The target was an addiction module antidote protein of the HigA family, from Bacteroidota.

Target sequence: MKKLRNISPGEVLQEEFLKPLNISQAKISKELGITPTRISEIINGNRRISADTAVRLSAFFGNSPKFWLGLQNDYEIENELIKNSFDLKQINRLKIGDFIKF

Starting nanobody (numbered sequentially along the chain): QVQLVESGGGLVQAGGSLRLSCAASGRTDSIFTIGWFRQAPGKEREIVGAIKFHVGITYYADSVRGRVTISRDYAQNTVYLQMNSLKPEDTAVYYCAANVRFSRKWPKKPEDYGYWGQGTQVTVSS

Computed backbone of the complex, before any changes:
């Protein structure tokens, strides 16, 4: 059975935006005012998309900063669920009825 | 969650033109691709074309290439299907659909799309 990969925001940037529009990493780095190293780290999944980067991407592509931050949030949540599955199973769900009895 | 509403269907004579609209609402920033599909009586639902919602790049099925154009009004979250040189064989219920999951390939099958409109009837008389 094939394992599903967690898709980084950088992979989305590369595959859904840069490649289809024929935009190089050098060009996007220049347009955003972000170093080529920072862009390459994002694309390789080794650097998160910060709010600052999300706003710059949004200004350039015309989409919402929430698109970029949403991808980053989804990526980080999935990674956390994988990383901490045992610890998370130790957390008991709050029972609203118990809380109200006070 | 994404809601889609098609409009613009109707009766048109062969050789004519028609523009369909797909208004998206809800979590529209999550949309990767909007696809247009059609289903003729007794046939399976088939793709007509698709648009990458955020970048505007389009795909068209071979059966309609050159006769349809997909465009968007990004500010209004609306996608259009312009159909020209209509033929009786274009008679079908037309659907728009949204794909909210990343994929390296164009989503061309109905199962690739998680959200669907109600459909709008297009009838082309001879």
């Amino acid at each position: 059975m094939k394992k599903l990969r967690n898709i980084s925001p950088g992979e989305v940037l590369q595959e859904e935006f840069l490649k289809p529009l024929n935009i190089s990493q050098a060009k996007i780095s220049k347009e955003l005012g972000i170093t080529p190293t920072r862009i390459s780290e994002i694309i390789n999944g080794n650097r998160r998309i910060s709010a600052d980067t999300a706003v710059r991407l949004s200004a350039f592509f015309g989409n919402s900063p929430k698109f970029w931050l949403g991808l980053q949030n989804d990526y980080e949540i999935e990674n956390e669920l994988i990383k901490n599955s045992f610890d998370l199973k130790q957390i008991n769900r709050l029972k609203i009825g118990d809380f109200i009895k006070f | 969650q994404v809601q889609l509403v098609e409009s613009g269907g109707g009766l048109v004579q062969a050789g004519g033109s028609l523009r369909l609209s797909c208004a998206a609402s809800g979590r529209t920033d999550s949309i990767f691709t909007i696809g247009w599909f059609r289903q003729a009586p007794g046939k399976e639902r088939e793709i007509v074309g698709a648009i990458k919602f955020h970048v505007g790049i389009t795909y068209y099925a071979d059966s309609v290439r050159g006769r349809v154009t997909i465009s968007r009004d990004y500010a209004q979250n609306t996608v259009y299907l312009q159909m020209n040189s209509l033929k009786p064989e274009d008679t079908a219920v037309y659907y728009c659909a949204a794909n909210v999951r990343f994929s390296r390939k164009w989503p061309k099958k109905p199962e690739d799309y998680g959200y669907w409109g109600q459909g709008t009837q297009v009838t082309v008389s001879s």

All structures and effects on binding described here were computed, not measured.

The first variant combined Phe32His in CDR1, His54Gln in CDR2 and Phe102Trp in CDR3. Phe32 had rested on the target's Val12, Glu16 and Phe67, His54 on its Phe17, Asn63 and Phe67, and Phe102 on its Ile7, Glu11, Val12, Glu15 and Glu16. Predicted affinity increased, and this variant became the parent.

His32 touched only Phe67, but Gln54 hydrogen-bonded to Asn63 while staying against both aromatic rings. Trp102 covered the same patch as before and added a hydrogen bond to Glu16. The binder's Asp29 also reached the target's Lys66, and its framework Tyr74 hydrogen-bonded to the backbone of the target's Ser64. Adding polar bonds while keeping much of the packing probably helped, though no mutation could be credited alone.

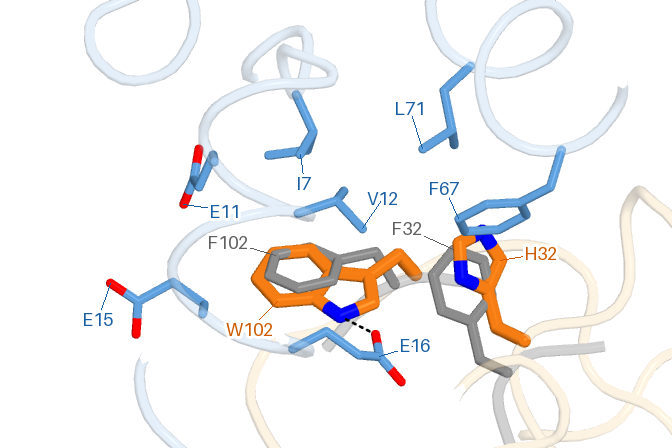
Phe102Trp and Phe32His near the target's Val12, Glu16 and Phe67, with old side chains gray, new ones orange and target residues blue. Dashes in these pictures mark polar contacts in a single prediction; a bond that most other predictions lack is treated as absent in the text.

Next came Asp29Trp, Lys52Pro and Gln54Ile. Asp29 had lain against the target's Lys66, Lys52 in CDR2 had formed a salt bridge with its Glu16, and Gln54 had bonded to its Asn63. The variant ranked far worse and could not be placed reliably on the target. None of the new side chains could supply the old charges or hydrogen bond, and proline may also have distorted CDR2.

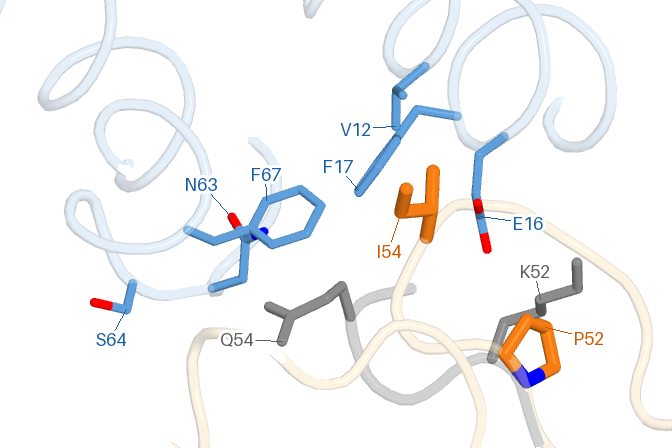
Gln54Ile and Lys52Pro overlaid on the parent's pose, near the target's Glu16, Phe17, Asn63 and Phe67.

Lys52Thr, Gln54Gly and Ile57Gly all fell in CDR2, where the original residues met the target's Glu16, its Phe17, Asn63 and Phe67, and its Pro20 and Leu21, respectively. Together they were predicted to impair binding severely. No dependable pose emerged, plausibly because the loop had lost its positive charge and much of its packing surface.

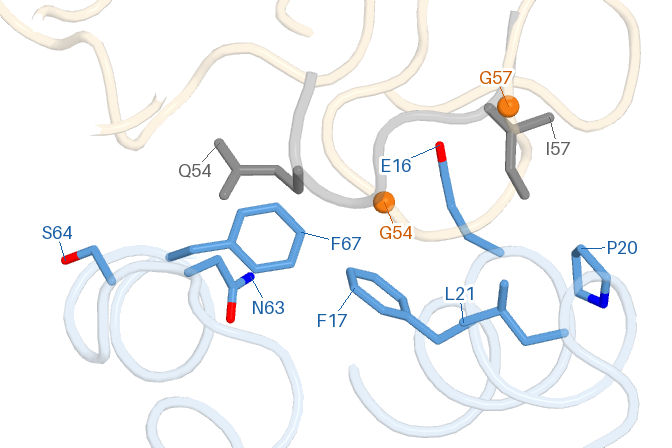
Gln54Gly and Ile57Gly overlaid on the parent's pose, near the target's Phe17, Pro20, Leu21 and Asn63.

Another variant carried Gln54His, Val100Gln and Trp102Pro. Gln54 had bonded to the target's Asn63 and Trp102 had spread from its Ile7 to its Glu16, while Val100 had no stable contact. By the score, the result was far inferior. His54 kept only Phe67, and Gln100 found no partner. Pro102 touched Ile7, Val12 and Leu71 but left the glutamates, and the binder's Arg104 lost its salt bridge to Glu15. A new bridge from the binder's Arg101 to the target's Glu78 apparently could not compensate.

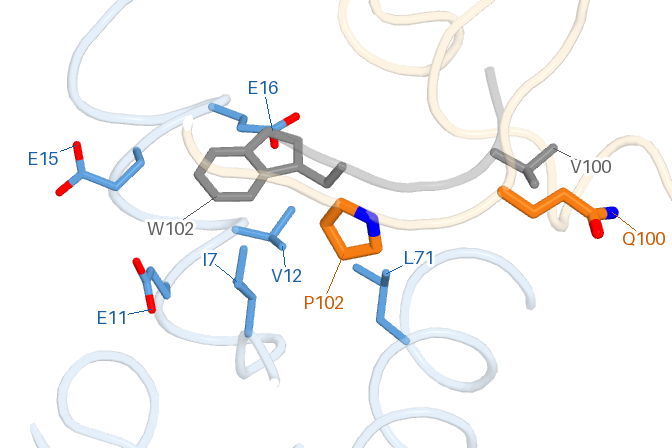
Trp102Pro and Val100Gln near the target's Ile7, Val12, Glu15, Glu16 and Leu71.

Ser30Lys changed a CDR1 residue that had no steady hold on the target. It was predicted to improve binding and was carried forward. Lys30 formed a salt bridge with the target's Asp74. Since nothing else was mutated, the likely explanation was that a long, positive side chain reached an acid that serine could not, without giving up an existing contact.

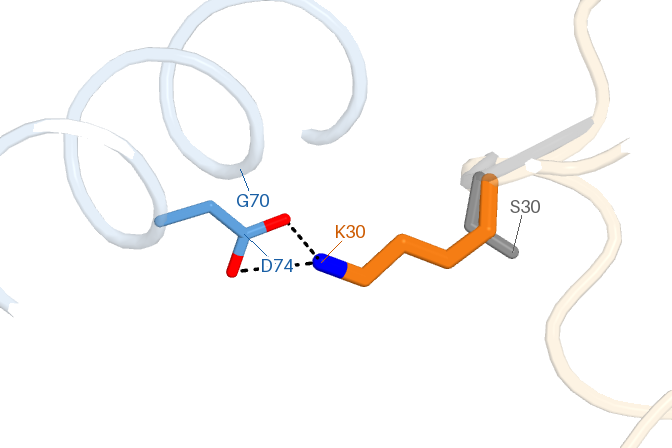
Ser30Lys beside the target's Gly70 and Asp74.

Asn99Glu, Arg104Gly and Lys105Glu were then made in CDR3. Asn99 and Lys105 had no lasting contacts. Arg104 had formed salt bridges with the target's Glu11 and Glu15, but also sat near its positive Arg5 and Lys19. The combination ranked better and became the new parent.

Gly104 only grazed Ile7, Glu105 made no steady contact, and Glu99 lay close to the like-charged Glu16. The binder's His32 now packed on Val12 and Glu16 and hydrogen-bonded to the latter, while its Trp102 lost that bond and its Val55 left the target's Leu21. Relief of repulsion at 104 or the better seating of His32 may have helped, but the contacts did not clearly explain the gain.

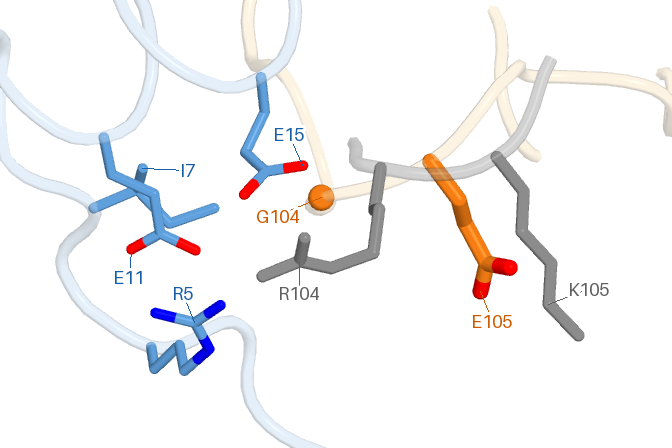
Arg104Gly and Lys105Glu near the target's Arg5, Ile7, Glu11 and Glu15.

Asp29Glu, His32Phe and Ser103Glu were tested together. Asp29 had touched the target's Lys66, His32 had bonded to its Glu16, and Ser103 had brushed its Leu4 and Ile7. Predicted affinity decreased. Glu29 stayed on Lys66 and Glu103 gained a salt bridge with the target's Lys2, but Phe32 kept only Val12 and Phe67, and the binder's Arg101 lost the bridge it had to Glu78 in the parent. Those losses may have outweighed the gains, even with Trp102 bonding to Glu16 again.

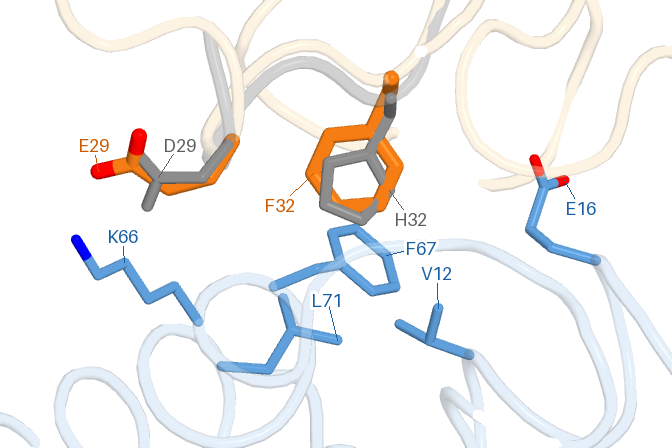
His32Phe and Asp29Glu near the target's Val12, Glu16, Lys66 and Phe67.

Asp29Leu, on its own, replaced the acid lying against the target's Lys66. This was expected to hurt binding badly. Leu29 still touched Lys66, but the binder's His32 no longer packed on Glu16, nor its Gln54 on Asn63. A hydrophobic side chain cannot complement lysine's charge, and the swap may also have shifted CDR1.

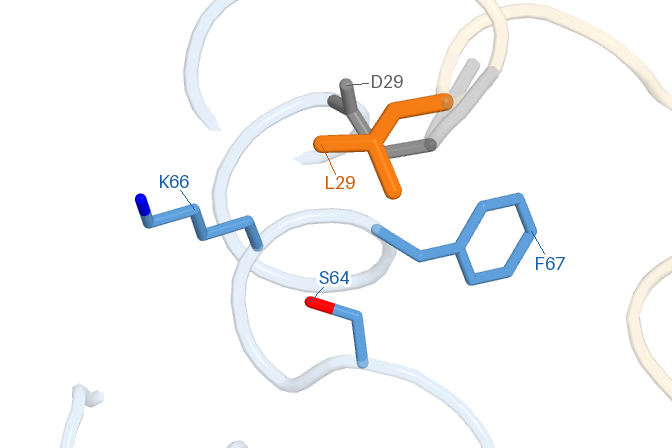
Asp29Leu beside the target's Ser64, Lys66 and Phe67.

The next variant brought together Asp29Thr, Gln54Glu and Gly104Asp, at positions that had touched the target's Lys66, its Phe17, Asn63 and Phe67, and, faintly, its Ile7. It ranked far below the parent, with no trustworthy pose. Possible causes included losing the acid by Lys66, placing a charge against aromatic rings, and adding an acid near the target's Glu11 and Glu15.

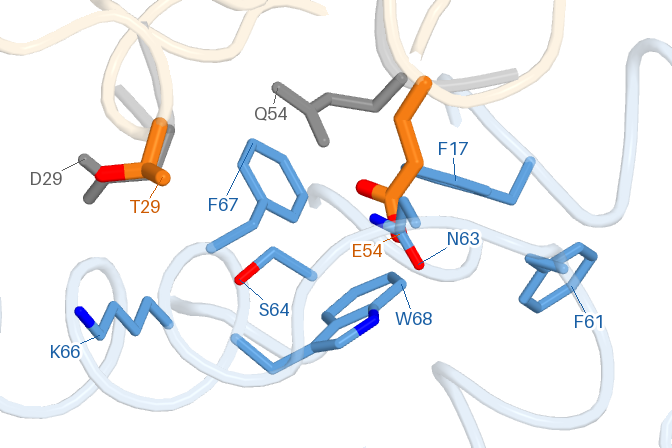
Gln54Glu and Asp29Thr overlaid on the parent's pose, near the target's Phe17, Asn63, Lys66 and Phe67.

Asp29Thr was also tried with Lys30Ile and Gly104Trp. Asp29 and Lys30 had faced the target's Lys66 and Asp74, and Gly104 had just reached its Ile7. Predicted affinity fell sharply, and the position of the binder became uncertain. CDR1 had lost both complementary charges, which may have been enough, although the bulk of Trp104 could also have interfered.

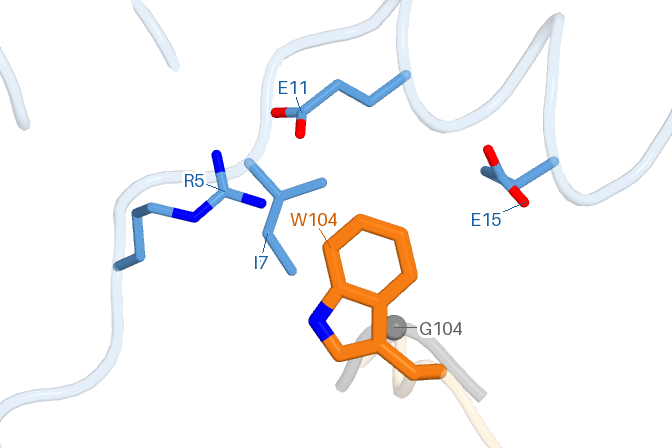
Gly104Trp near the target's Arg5, Ile7, Glu11 and Glu15.

Gln54Phe, Ile57Phe and Trp102Arg altered the residues that had met the target's Asn63, its Pro20 and Leu21, and the patch around its Val12. The variant was far inferior by the score and gave no reliable complex. Arginine might seem suited to the glutamates around position 102, but it would probably cover Ile7 and Val12 poorly. The added rings in CDR2 may have contributed too.

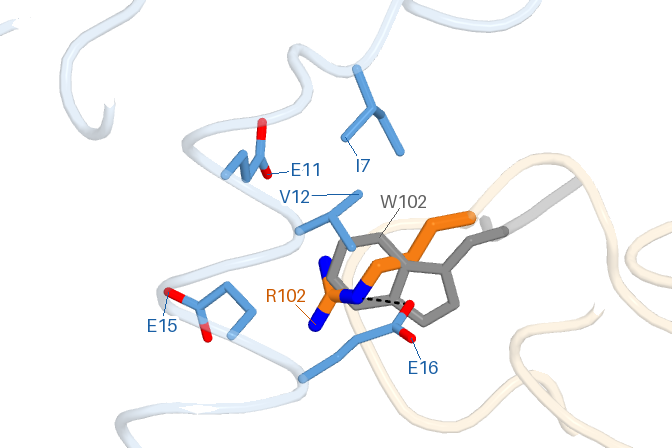
Trp102Arg near the target's Ile7, Glu11, Val12, Glu15 and Glu16.

Trp102Val changed only the residue spanning the target's Ile7, Glu11, Val12, Glu15 and Glu16. A large decrease in affinity was predicted. Val102 retained just Ile7, and the binder's Lys52 stopped packing on Glu16. Hydrophobicity alone was apparently insufficient here: the site seemed to need a broad side chain that could lie across the helix surface.

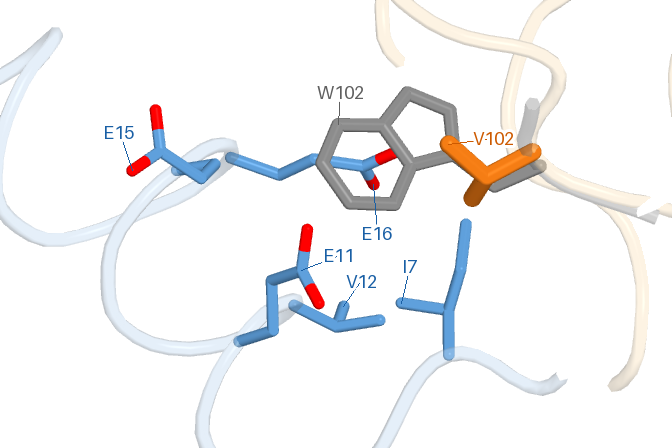
Trp102Val against the target's Ile7, Glu11, Val12, Glu15 and Glu16.

His32Phe, Trp102Phe and Glu105Lys restored starting residues. In the parent, His32 had bonded to the target's Glu16, Trp102 had covered the patch around its Val12, and Glu105 had no stable partner. The reversion ranked worse. Phe102 covered the same residues as tryptophan and Lys105 skimmed Glu16, but Phe32 lost Glu16 and the binder's Arg101 lost Glu78. The earlier His32Phe variant had shown the same losses, suggesting that they mattered in both.

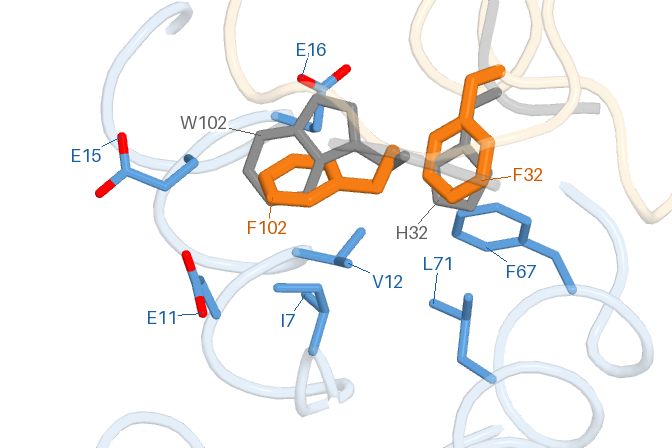
Trp102Phe and His32Phe near the target's Ile7, Val12, Glu16 and Phe67.

Arg101Lys exchanged the CDR3 residue paired with the target's Glu78. Predicted affinity was essentially unchanged, and the parent kept arginine. Lys101 preserved the salt bridge and also touched the target's Leu4, so either long, positive side chain seemed able to do the job.

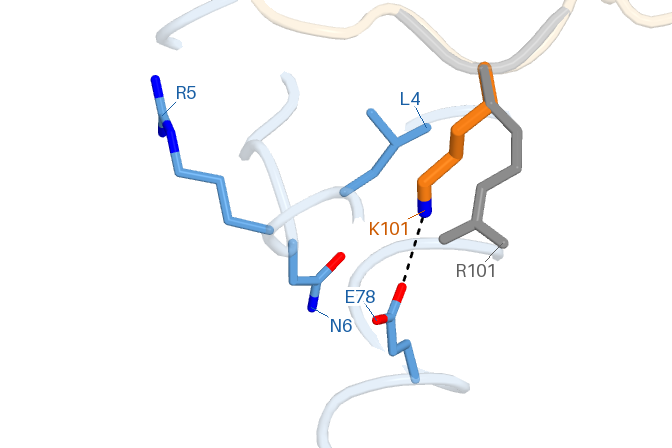
Arg101Lys near the target's Leu4 and Glu78.

With Trp102Asn, the ring lying across the target's Ile7, Val12 and nearby glutamates was again the only thing changed. The mutation was predicted to impair binding greatly, and no convincing pose was found. Asparagine can donate hydrogen bonds, but it presumably offered too little surface to replace the indole.

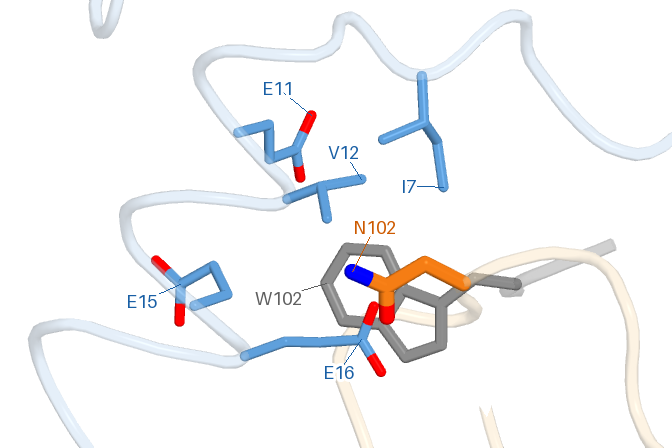
Trp102Asn overlaid on the parent's pose, near the target's Ile7, Glu11, Val12, Glu15 and Glu16.

Gln54His, Ile57Thr and Trp102Tyr followed. The parent's residues had bonded to the target's Asn63, packed on its Pro20 and Leu21, and covered its Ile7 and Val12 with the adjoining glutamates. This set ranked much worse. His54 held only Phe67, and Thr57 scarcely reached Pro20. Tyr102 hydrogen-bonded to Glu16 but left Glu11 and Glu15, and the binder's His32 lost Val12 and Glu16. With contacts thinning in all three loops, tyrosine could not be blamed alone.

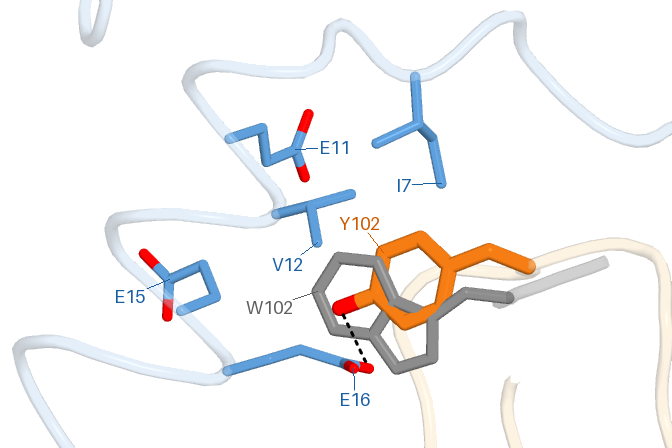
Trp102Tyr near the target's Ile7, Glu11, Val12, Glu15 and Glu16.

Asp29Glu, Ile31Tyr and Lys52Asp affected residues that had touched the target's Lys66, brushed its Phe67 and formed a salt bridge with its Glu16, respectively. They were expected to hurt severely, and the binder could not be positioned with confidence. Charge reversal at 52 was a likely culprit, as it would set an acid against Glu16. Tyr31 may also have crowded the interface.

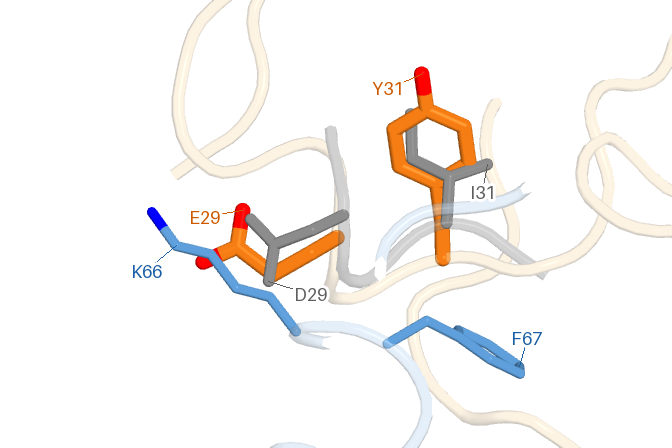
Asp29Glu and Ile31Tyr overlaid on the parent's pose, near the target's Lys66 and Phe67.

His32Phe, Gln54Met and Trp102His replaced the hydrogen-bond partners of the target's Glu16 and Asn63, along with the large ring over its Val12. Predicted affinity dropped steeply. Phe32 and Met54 kept the packing but not the hydrogen bonds, while His102 bonded to Glu16 but no longer reached Glu11 or Glu15. The binder's Asp29 also left Lys66, and its Tyr74 lost the bond to Ser64. Reduced coverage and fewer polar links probably acted together.

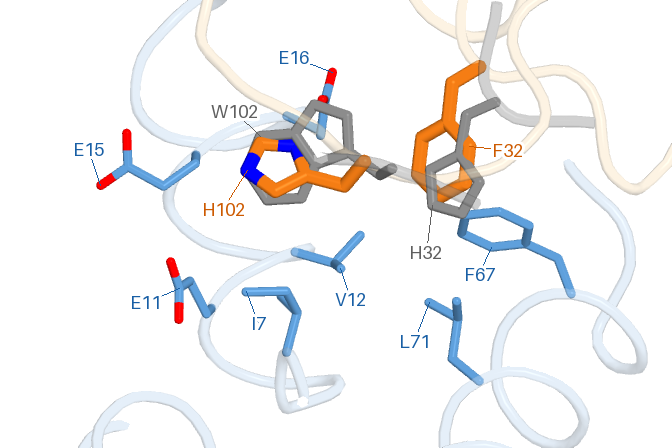
Trp102His and His32Phe near the target's Val12, Glu15, Glu16 and Phe67.

Gln54Trp singled out the residue that had packed on the target's Phe17, Asn63 and Phe67 and hydrogen-bonded to Asn63. It was inferior by the score. Trp54 touched the same residues without making the bond. The binder's Tyr74 lost Asn63 and Ser64, and its Ile57 lost Leu21, suggesting that the bulky ring displaced neighboring contacts.

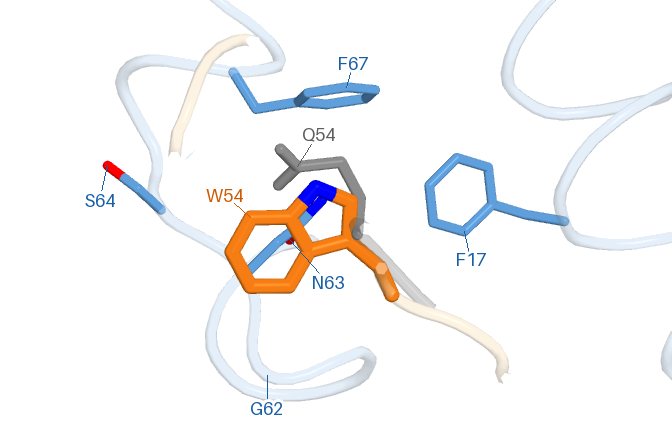
Gln54Trp among the target's Phe17, Asn63, Ser64 and Phe67.

The best design overall carried Ser30Lys, Phe32His, His54Gln, Asn99Glu, Phe102Trp, Arg104Gly and Lys105Glu. It ranked far better than the starting nanobody, and its interface was predicted with confidence.

Final sequence: QVQLVESGGGLVQAGGSLRLSCAASGRTDKIHTIGWFRQAPGKEREIVGAIKFQVGITYYADSVRGRVTISRDYAQNTVYLQMNSLKPEDTAVYYCAAEVRWSGEWPKKPEDYGYWGQGTQVTVSS

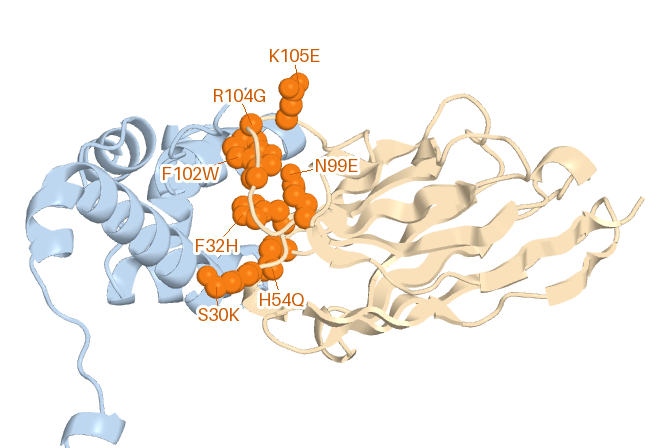
The final complex, with the target pale blue, the binder pale orange and side chains that differ from the start shown as orange spheres.

Overall, the predictions favored a broad aromatic at binder position 102, ideally tryptophan, across the target's Ile7, Glu11, Val12, Glu15 and Glu16. They also favored side chains that both packed and hydrogen-bonded: Gln54 at the target's Phe17, Asn63 and Phe67, and His32 at its Val12, Glu16 and Phe67, though histidine was never tested alone. The binder's Val55 and Ile57 supplied hydrophobic contact with Phe17, Pro20 and Leu21, and its Tyr74 held Asn63 and the Ser64 backbone.

Around this core, the preferred charges were complementary: the binder's Asp29 by the target's Lys66, Lys30 by Asp74, Lys52 by Glu16, and arginine or lysine at 101 by Glu78. Support was most direct at 29 and 30, since Lys52 was only ever replaced alongside other mutations. Salt bridges were not automatically valuable, as the design improved when Arg104, caught among mixed charges, gave way to glycine as part of a larger change. The predictions argued against small side chains at 102, a hydrophobic residue at 29, extra bulk or loss of the hydrogen bond at 54, and combinations that removed the positive charge at 52.